# Editing a minibinder against a Cytophagales HTH domain-containing protein

The target is an HTH domain-containing protein from Cytophagales.

Target sequence: MPLQTFPQTLALIGRIDYLIRTRATGTPEQMAERLGVSRSTWFNYVAVLKTDMNFPIEYDRQAQTYYYTRPGAFRMGYVVTEPDVAMPTI

Starting minibinder: SSPGFVSAFAVPKSARKLIASVRRNGKPYRAVLKIYLLQNPGKSIEEVAEEFADFLEKESGLKLSKKTRKELVDALVEVGEQ

In silico complex, binder last:
């Protein structure tokens, strides 16, 4: 069985984030099928994102989708960068 | 909407800032390590940390000395064991 790579892992996380952000995941069963994993593995992914990344993920049974309860964004290795110009144009 | 998660993944461009990011803001690194382990059962945390360090070095564009590379790997193992 081929092993995954870190770019593939980051792409997976990004795909999950996009679907949750756009309220387009579907049910847990649909996400598991889409990702080619078991329901148990899907629940483990969600648990890691909730616990370690503090993603405010909840499931809406009526809309049959995961969603974020708060707006936000995730950035790895955050660094405050200098503005690229002291004063842009008018 | 934000681009994909991968495009939002900003790796520090200095070795000092990278190691500090892992040590002070380790939860995102731990989450990536944990999901990687779920995708790659049977790998040890040491093996995964070495692979993650390779990825981070490549993404940052840094060339780490042997000492600094070891420091990064140690930080990743430490975070992954939390």
């Amino acid at each position: 069985m081929p092993l995954q790579t870190f770019p593939q892992t980051l792409a997976l996380i990004g795909r999950i984030d996009y679907l949750i952000r756009t309220r387009a995941t579907g049910t847990p069963e649909q996400m598991a099928e889409r990702l080619g994993v078991s329901r148990s593995t899907w629940f483990n992914y969600v648990a890691v994102l909730k616990t370690d990344m503090n993603f405010p993920i909840e499931y809406d049974r009526q809309a049959q989708t995961y969603y974020y309860t708060r707006p936000g964004a995730f950035r790895m290795g955050y660094v405050v960068t200098e503005p690229d110009v002291a004063m842009p144009t008018i | 909407s934000s681009p994909g998660f991968v495009s939002a993944f900003a790796v520090p461009k200095s070795a000092r800032k990278l190691i500090a990011s892992v040590r002070r803001n380790g939860k995102p690194y731990r989450a990536v390590l944990k999901i990687y382990l779920l995708q790659n059962p049977g790998k040890s945390i040491e093996e995964v940390a070495e692979e993650f360090a390779d990825f981070l070095e490549k993404e940052s564009g840094l060339k780490l000395s042997k000492k600094t590379r070891k420091e990064l790997v140690d930080a990743l193992v430490e975070v992954g064991e939390q």

All structures and binding effects described here were predicted by computation, and none was measured.

## Candidate 1: A8E/A31G

A8E/A31G outperformed the starting design in silico. On the binder's strand, Ala8 had rested against the target's Arg75, and glutamate added a salt bridge to that contact. In the binder's second helix, Gly31 only grazed the target's Met53, which alanine had leaned on. The charge pairing may have helped, though the binder also repositioned and neither edit was tested alone. This design became the baseline.

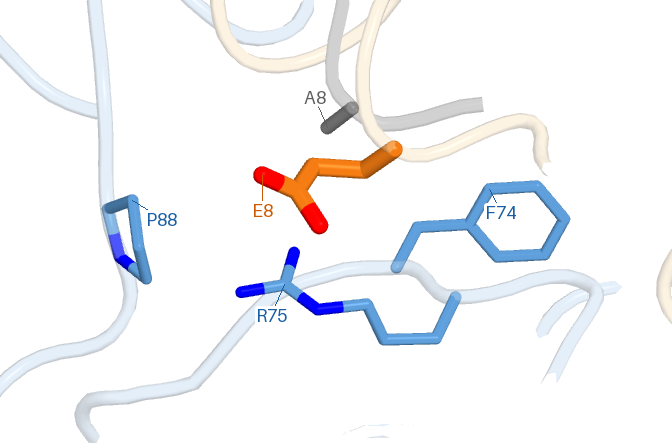
A8E near the target's Phe74 and Arg75, with the old side chain gray, the new one orange and target residues blue. Only one of the repeated predictions is pictured each time, with dashes for its possible hydrogen bonds; only those that persist from model to model count as bonds in the text.

## Candidate 2: P28K/Q39L

P28K/Q39L was predicted to be tolerated, with little net change. In the second helix, Lys28 gave up proline's contacts with the target's Phe74 and Met76. Leu39 could not keep glutamine's hydrogen bond to the target's Thr9, but it reached Leu12. New backbone hydrogen bonds from the binder's Phe5 to the target's Pro71 and Ala73 perhaps offset the losses. The baseline stayed.

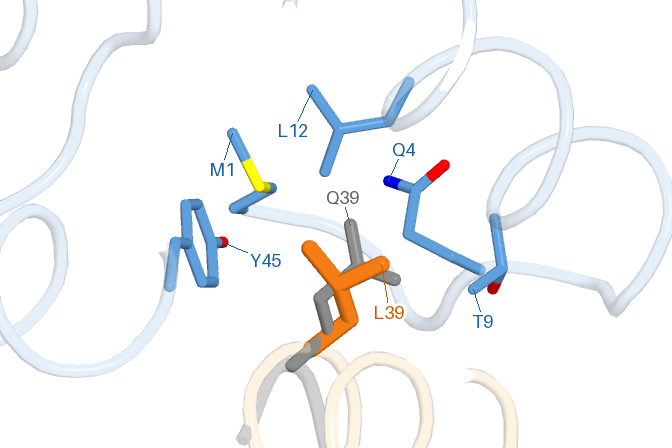
Q39L among the target's Gln4, Thr9, Leu12 and Tyr45.

## Candidate 3: L38F/F55L

With L38F/F55L, the design underperformed in silico and was dropped. Phe38 met the same target residues as leucine, Asn44 and Tyr45. In the binder's third helix, Phe55 had covered the target's Phe6, Pro7 and Leu10, whereas leucine reached only Phe6. Poorer coverage of this hydrophobic patch is a plausible cause.

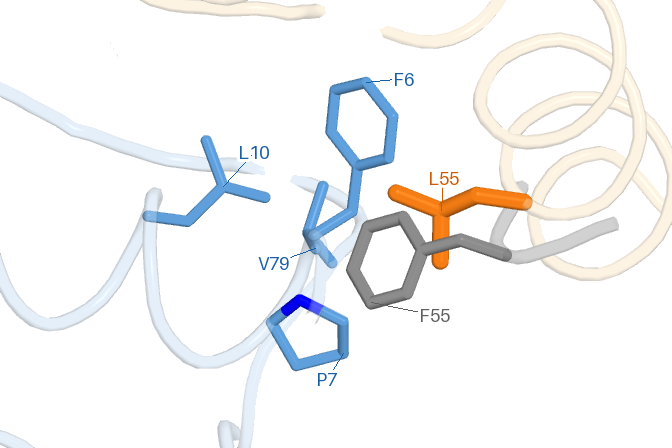
F55L beside the target's Phe6, Pro7 and Leu10.

## Candidate 4: N40V/E51T

N40V/E51T was predicted to be severely damaging and was discarded. The binder's loop residue Asn40 had lightly brushed the target's Gln4, and Glu51 in the third helix had lain against the target's Phe6. The variant could not be placed reliably, so its contacts offer no explanation.

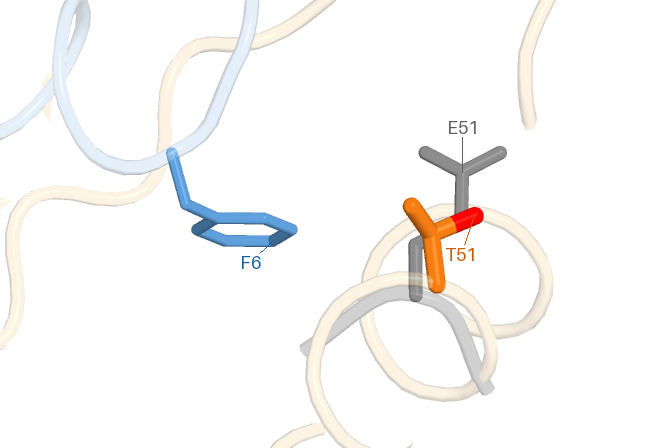
E51T near the target's Phe6, with the variant laid onto the earlier design's pose.

## Candidate 5: V32I/L38I

The prediction for V32I/L38I was advantageous. Both second-helix positions kept their target partners: Phe6 and Leu10 for Ile32, Asn44 and Tyr45 for Ile38. Isoleucine may have fitted these surfaces more snugly. As the binder settled differently, its Phe5 traded the target's Phe74 for Arg70 and Pro71, hydrogen-bonding to the latter's backbone, while its Glu8 eased away from the target's Arg75. Both edits joined the baseline.

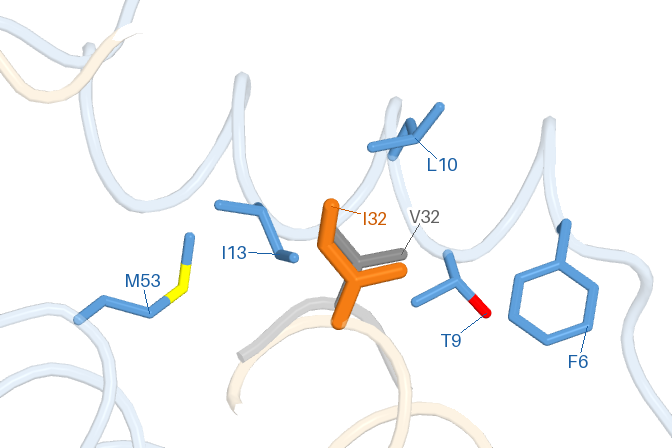
V32I facing the target's Phe6, Thr9, Leu10 and Ile13.

## Candidate 6: S7A/K27E/G31P/L33S

S7A/K27E/G31P/L33S underperformed badly in silico, leaving the baseline unchanged. The binder's Ala7 preserved serine's backbone hydrogen bonds to the target's Ala73 and Arg75. Glu27 lost lysine's contact with the target's Asp52, possibly through charge repulsion, and Ser33 lost leucine's faint touch on Phe6. Pro31 gained contact with the target's Asp52 and Met53, but proline lacks a backbone NH and may have strained the helix.

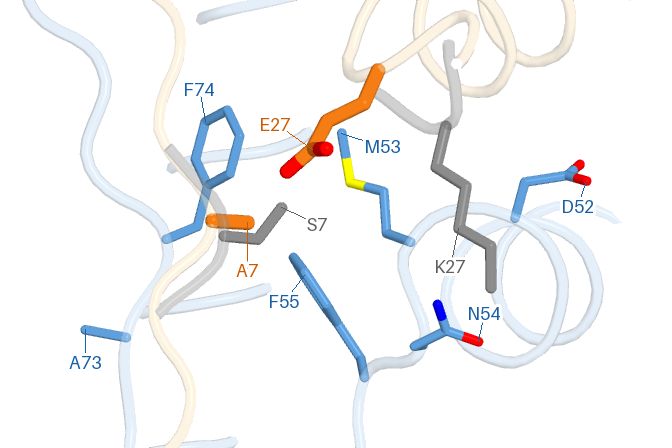
S7A and K27E with the target's Asp52, Met53, Phe55, Ala73 and Phe74.

## Candidate 7: P3T/N40D/F52R

P3T/N40D/F52R was set aside after a severely damaging prediction. In the baseline binder, Pro3 had skimmed the target's Pro71, Asn40 had hydrogen-bonded to the backbone of Gln4, and Phe52 had sat against Phe6. No trustworthy binding arrangement emerged for the variant. Putting a charge in place of a ring on a hydrophobic surface is one suspect, and aspartate's inability to donate asparagine's hydrogen bond is another.

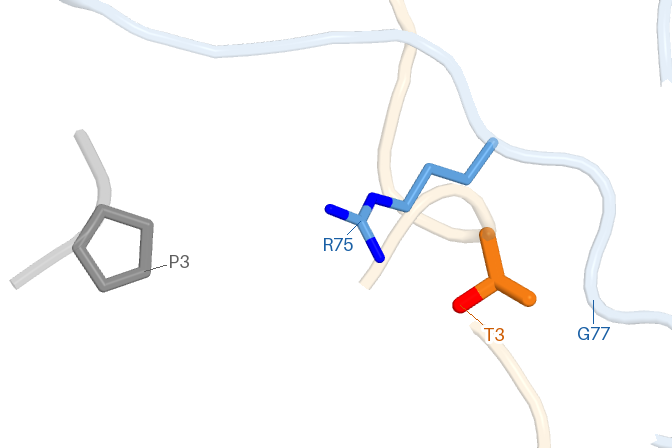
P3T with the target's Arg75 and Gly77, the variant laid onto the earlier design's pose.

## Candidate 8: R30K/L33R/Q39L/E51I

R30K/L33R/Q39L/E51I underperformed by a wide margin in silico and was not kept. Though still positive, the binder's Lys30 failed to reproduce arginine's salt bridge with the target's Asp52. Leu39 retained only the target's Gln4, losing Thr9 and Tyr45, while Arg33 and Ile51 made little or no contact. Since Q39L had been tolerated in candidate 2, the lost hydrogen bond to Thr9 seems unlikely to be the whole explanation.

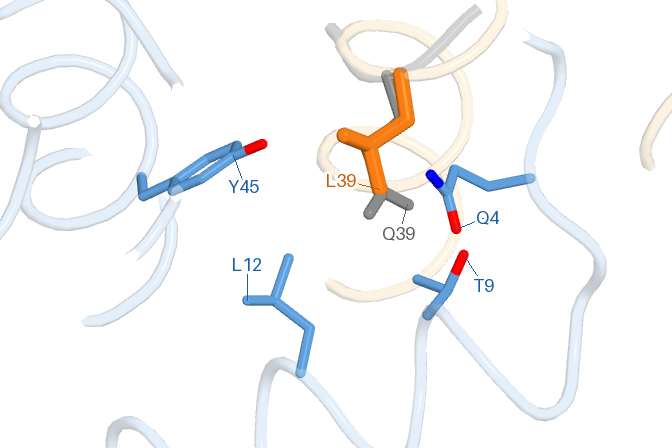
Q39L shown with the target's Gln4, Thr9, Leu12 and Tyr45.

## Candidate 9: Y36V/F55M

Y36V/F55M was predicted to be damaging, so the baseline stood. The binder's Tyr36 had hydrogen-bonded to the backbone of the target's Gln4 and touched Thr5, Phe6 and Thr9. The shorter valine kept only Phe6 and Thr9. Met55, like leucine earlier, let go of the target's Pro7 and Leu10. Removing both rings probably left this end of the target less well covered.

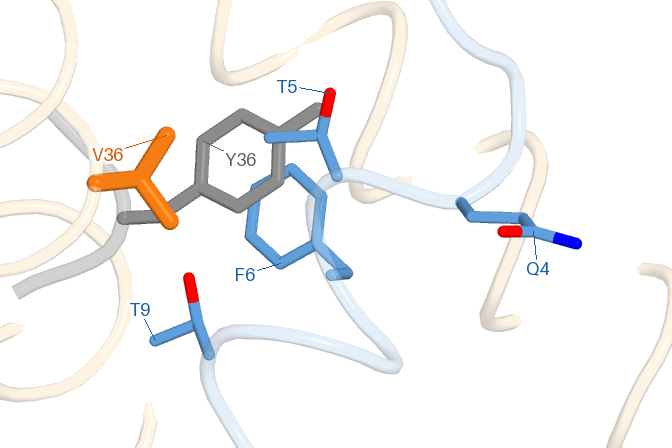
Y36V beside the target's Gln4, Thr5, Phe6 and Thr9.

## Candidate 10: R30Q/G31D

In silico, R30Q/G31D heavily underperformed the baseline and went no further. The binder's neutral Gln30 lost the salt bridge to the target's Asp52 and found no lasting partner. Asp31 touched the target's Met53, bringing a negative charge to a nonpolar side chain next to Asp52. Both edits plausibly worsened the electrostatic match here.

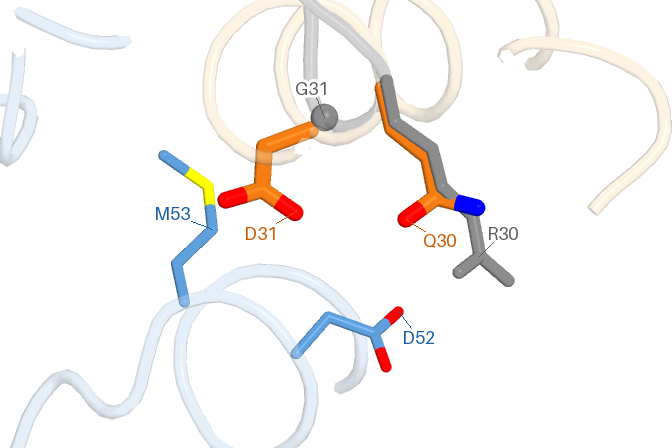
R30Q and G31D near the target's Asp52 and Met53, with the old binder laid onto the new pose.

## Candidate 11: E8K/K43L/F55E

The model predicted E8K/K43L/F55E to be damaging, and none of the edits was retained. The binder's Lys8 formed a salt bridge with the target's Asp17 but also approached the like-charged Arg21. Loop position 43 remained marginal to the interface. Glu55 kept the target's Phe6 and Pro7 but lost Leu10, and its charge was probably a poor match for that greasy surface.

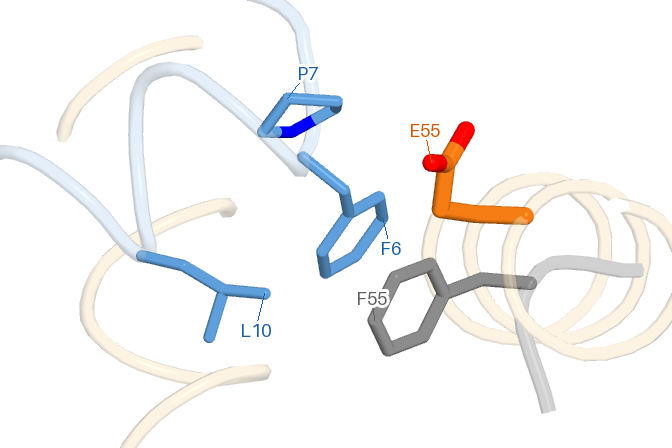
F55E against the target's Phe6, Pro7 and Leu10.

## Candidate 12: P3N/A10R/L33M/V48R

P3N/A10R/L33M/V48R outperformed the baseline in silico and replaced it. The binder's Met33 made fuller contact with the target's Phe6 than leucine had, and its Glu8 returned to Arg75. Arg10 lay against the target's Gly77, as alanine had. Asn3 made no persistent contact, and Arg48, like valine, only skimmed the target's Phe6. With some contacts lost elsewhere, these modest changes do not clearly explain the gain.

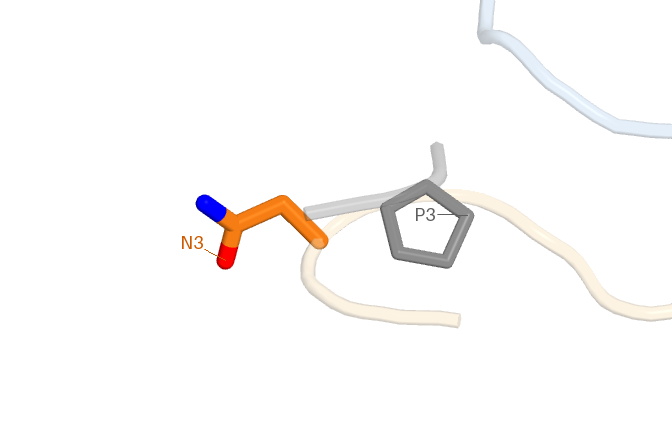
P3N, with the old binder laid onto the new pose and no target residue close enough to draw.

## Candidate 13: G4S/K27S/R48A

G4S/K27S/R48A was predicted to be advantageous, and all three edits were carried forward. The binder's Ser4 rested more firmly on the target's Pro71 than glycine had. Ser27 replaced lysine's glancing contacts with a hydrogen bond to the backbone of the target's Asp52, while position 48 stayed peripheral. The binder's Phe5 also regained a backbone hydrogen bond with the target's Ala73. These small improvements in fit may have added up.

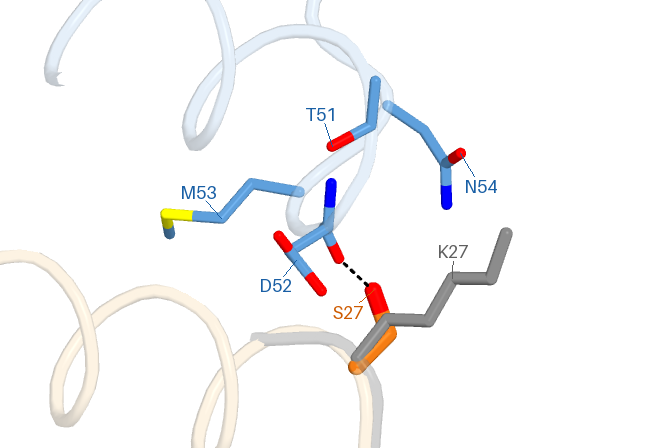
K27S beside the target's Thr51, Asp52, Met53 and Asn54.

## Candidate 14: S27T/I35E/Y36F/E59D

S27T/I35E/Y36F/E59D underperformed in silico, and the baseline held. The binder's Thr27 exchanged serine's hydrogen bond for contact with the target's Met53. Phe36 kept tyrosine's partners, and Asp59 lost a faint contact with the target's Tyr78. Glu35 lost the target's Thr9 and put a carboxylate among Ile13, Tyr45 and Val48. Burying charge in this largely nonpolar site is a likely cost, though it was not isolated.

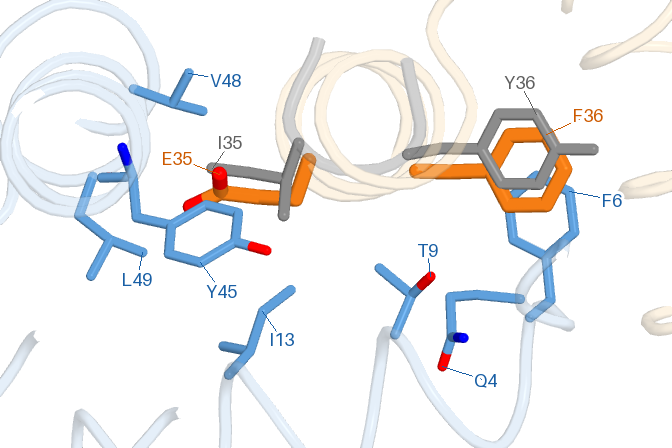
I35E and Y36F among the target's Phe6, Thr9, Ile13, Tyr45 and Val48.

## Candidate 15: E8T/R30Y/F55H

E8T/R30Y/F55H drew a damaging prediction and was passed over. The binder's Thr8 hardly reached the target's Arg75. Tyr30 still touched the target's Asp52 but could not form a salt bridge, and the binder's Ser27 lost its hydrogen bond there. His55 kept all of phenylalanine's partners, so any cost at that position may have reflected its more polar ring.

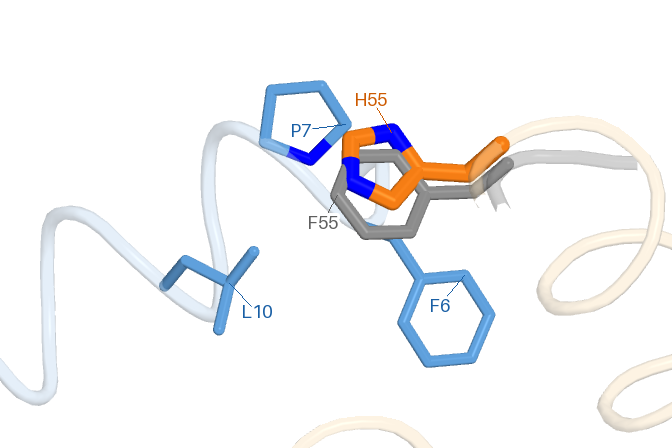
F55H with the target's Phe6, Pro7 and Leu10.

## Candidate 16: F5G/R10K/R30Y/E51S

F5G/R10K/R30Y/E51S was predicted to be highly damaging and was not adopted. The binder's Phe5 had nestled among the target's Phe55, Pro56, Tyr68 and residues 70 to 73, with backbone hydrogen bonds to Pro71 and Ala73. Glycine held none of this, suggesting that the ring had anchored the strand. Lys10 lost arginine's hydrogen bond to the target's Gly77, Tyr30 again lacked the salt bridge, and Ser51 stayed against the target's Phe6.

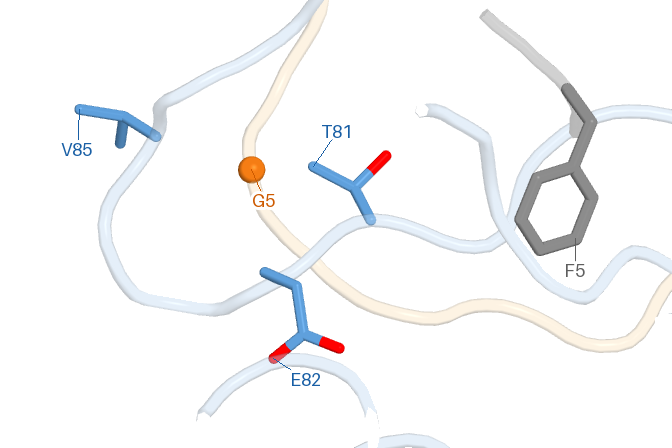
F5G with the target's Thr81, Glu82 and Val85, the old binder laid onto the new pose.

## Candidate 17: N3S/S27R

N3S/S27R was predicted to be tolerated, finishing about level with the baseline, which was kept. The binder's Ser3 lost only a slight touch on the target's Arg70. Arg27 hydrogen-bonded to the backbone of the target's Thr51 instead of Asp52, and lay along Asp52 and Asn54, apparently an even trade.

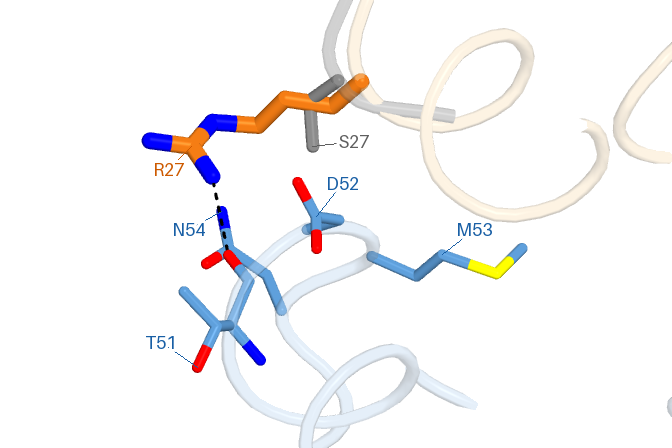
S27R near the target's Thr51, Asp52, Met53 and Asn54.

## The final design

Candidate 13 was the best overall, greatly outperforming the start in silico with a confidently predicted interface. It carried P3N/G4S/A8E/A10R/K27S/A31G/V32I/L33M/L38I/V48A.

Final sequence: SSNSFVSEFRVPKSARKLIASVRRNGSPYRGIMKIYLIQNPGKSIEEAAEEFADFLEKESGLKLSKKTRKELVDALVEVGEQ

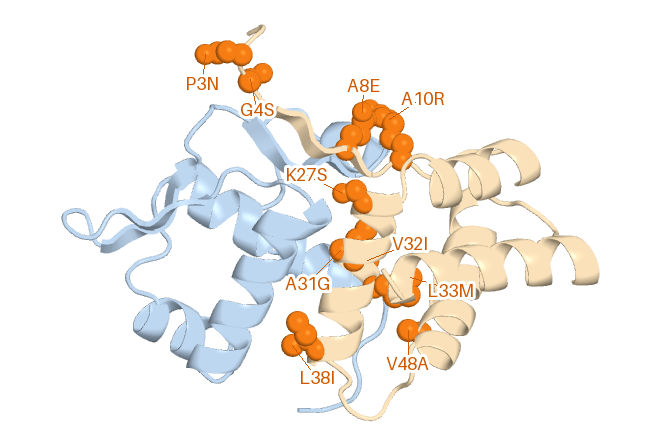
The final complex, with the target pale blue, the binder pale orange and side chains that differ from the start as orange spheres.

## What this target wants

The predictions favor a binder strand that pairs, through the backbones of Phe5, Ser7 and Phe9, with the target's backbone from Pro71 to Gly77. The ring of Phe5 appears to anchor it, and glutamate at position 8 suits the target's Arg75, although the early salt bridge did not persist.

On the binder's helices, they favor hydrophobic side chains: Ile32, Tyr36, Phe52 and Phe55 around the target's Phe6, with Ile35 and Ile38 against its Tyr45. At the edges, the favored design pairs Arg30 and Lys34 with the target's Asp52, and hydrogen-bonds Gln39 to its Thr9 and Asn40 to its Gln4 backbone. Binder position 27 accepts serine or arginine, each bonding to the target's backbone.

The predictions argue against acidic residues near the target's Asp52, charges on the hydrophobic face, and removing the rings at binder positions 5, 36, 52 and 55. Every candidate that replaced the binder's Arg30, Asn40, Glu51 or Phe55 underperformed. Because edits always came in groups, these preferences for individual positions remain inferences.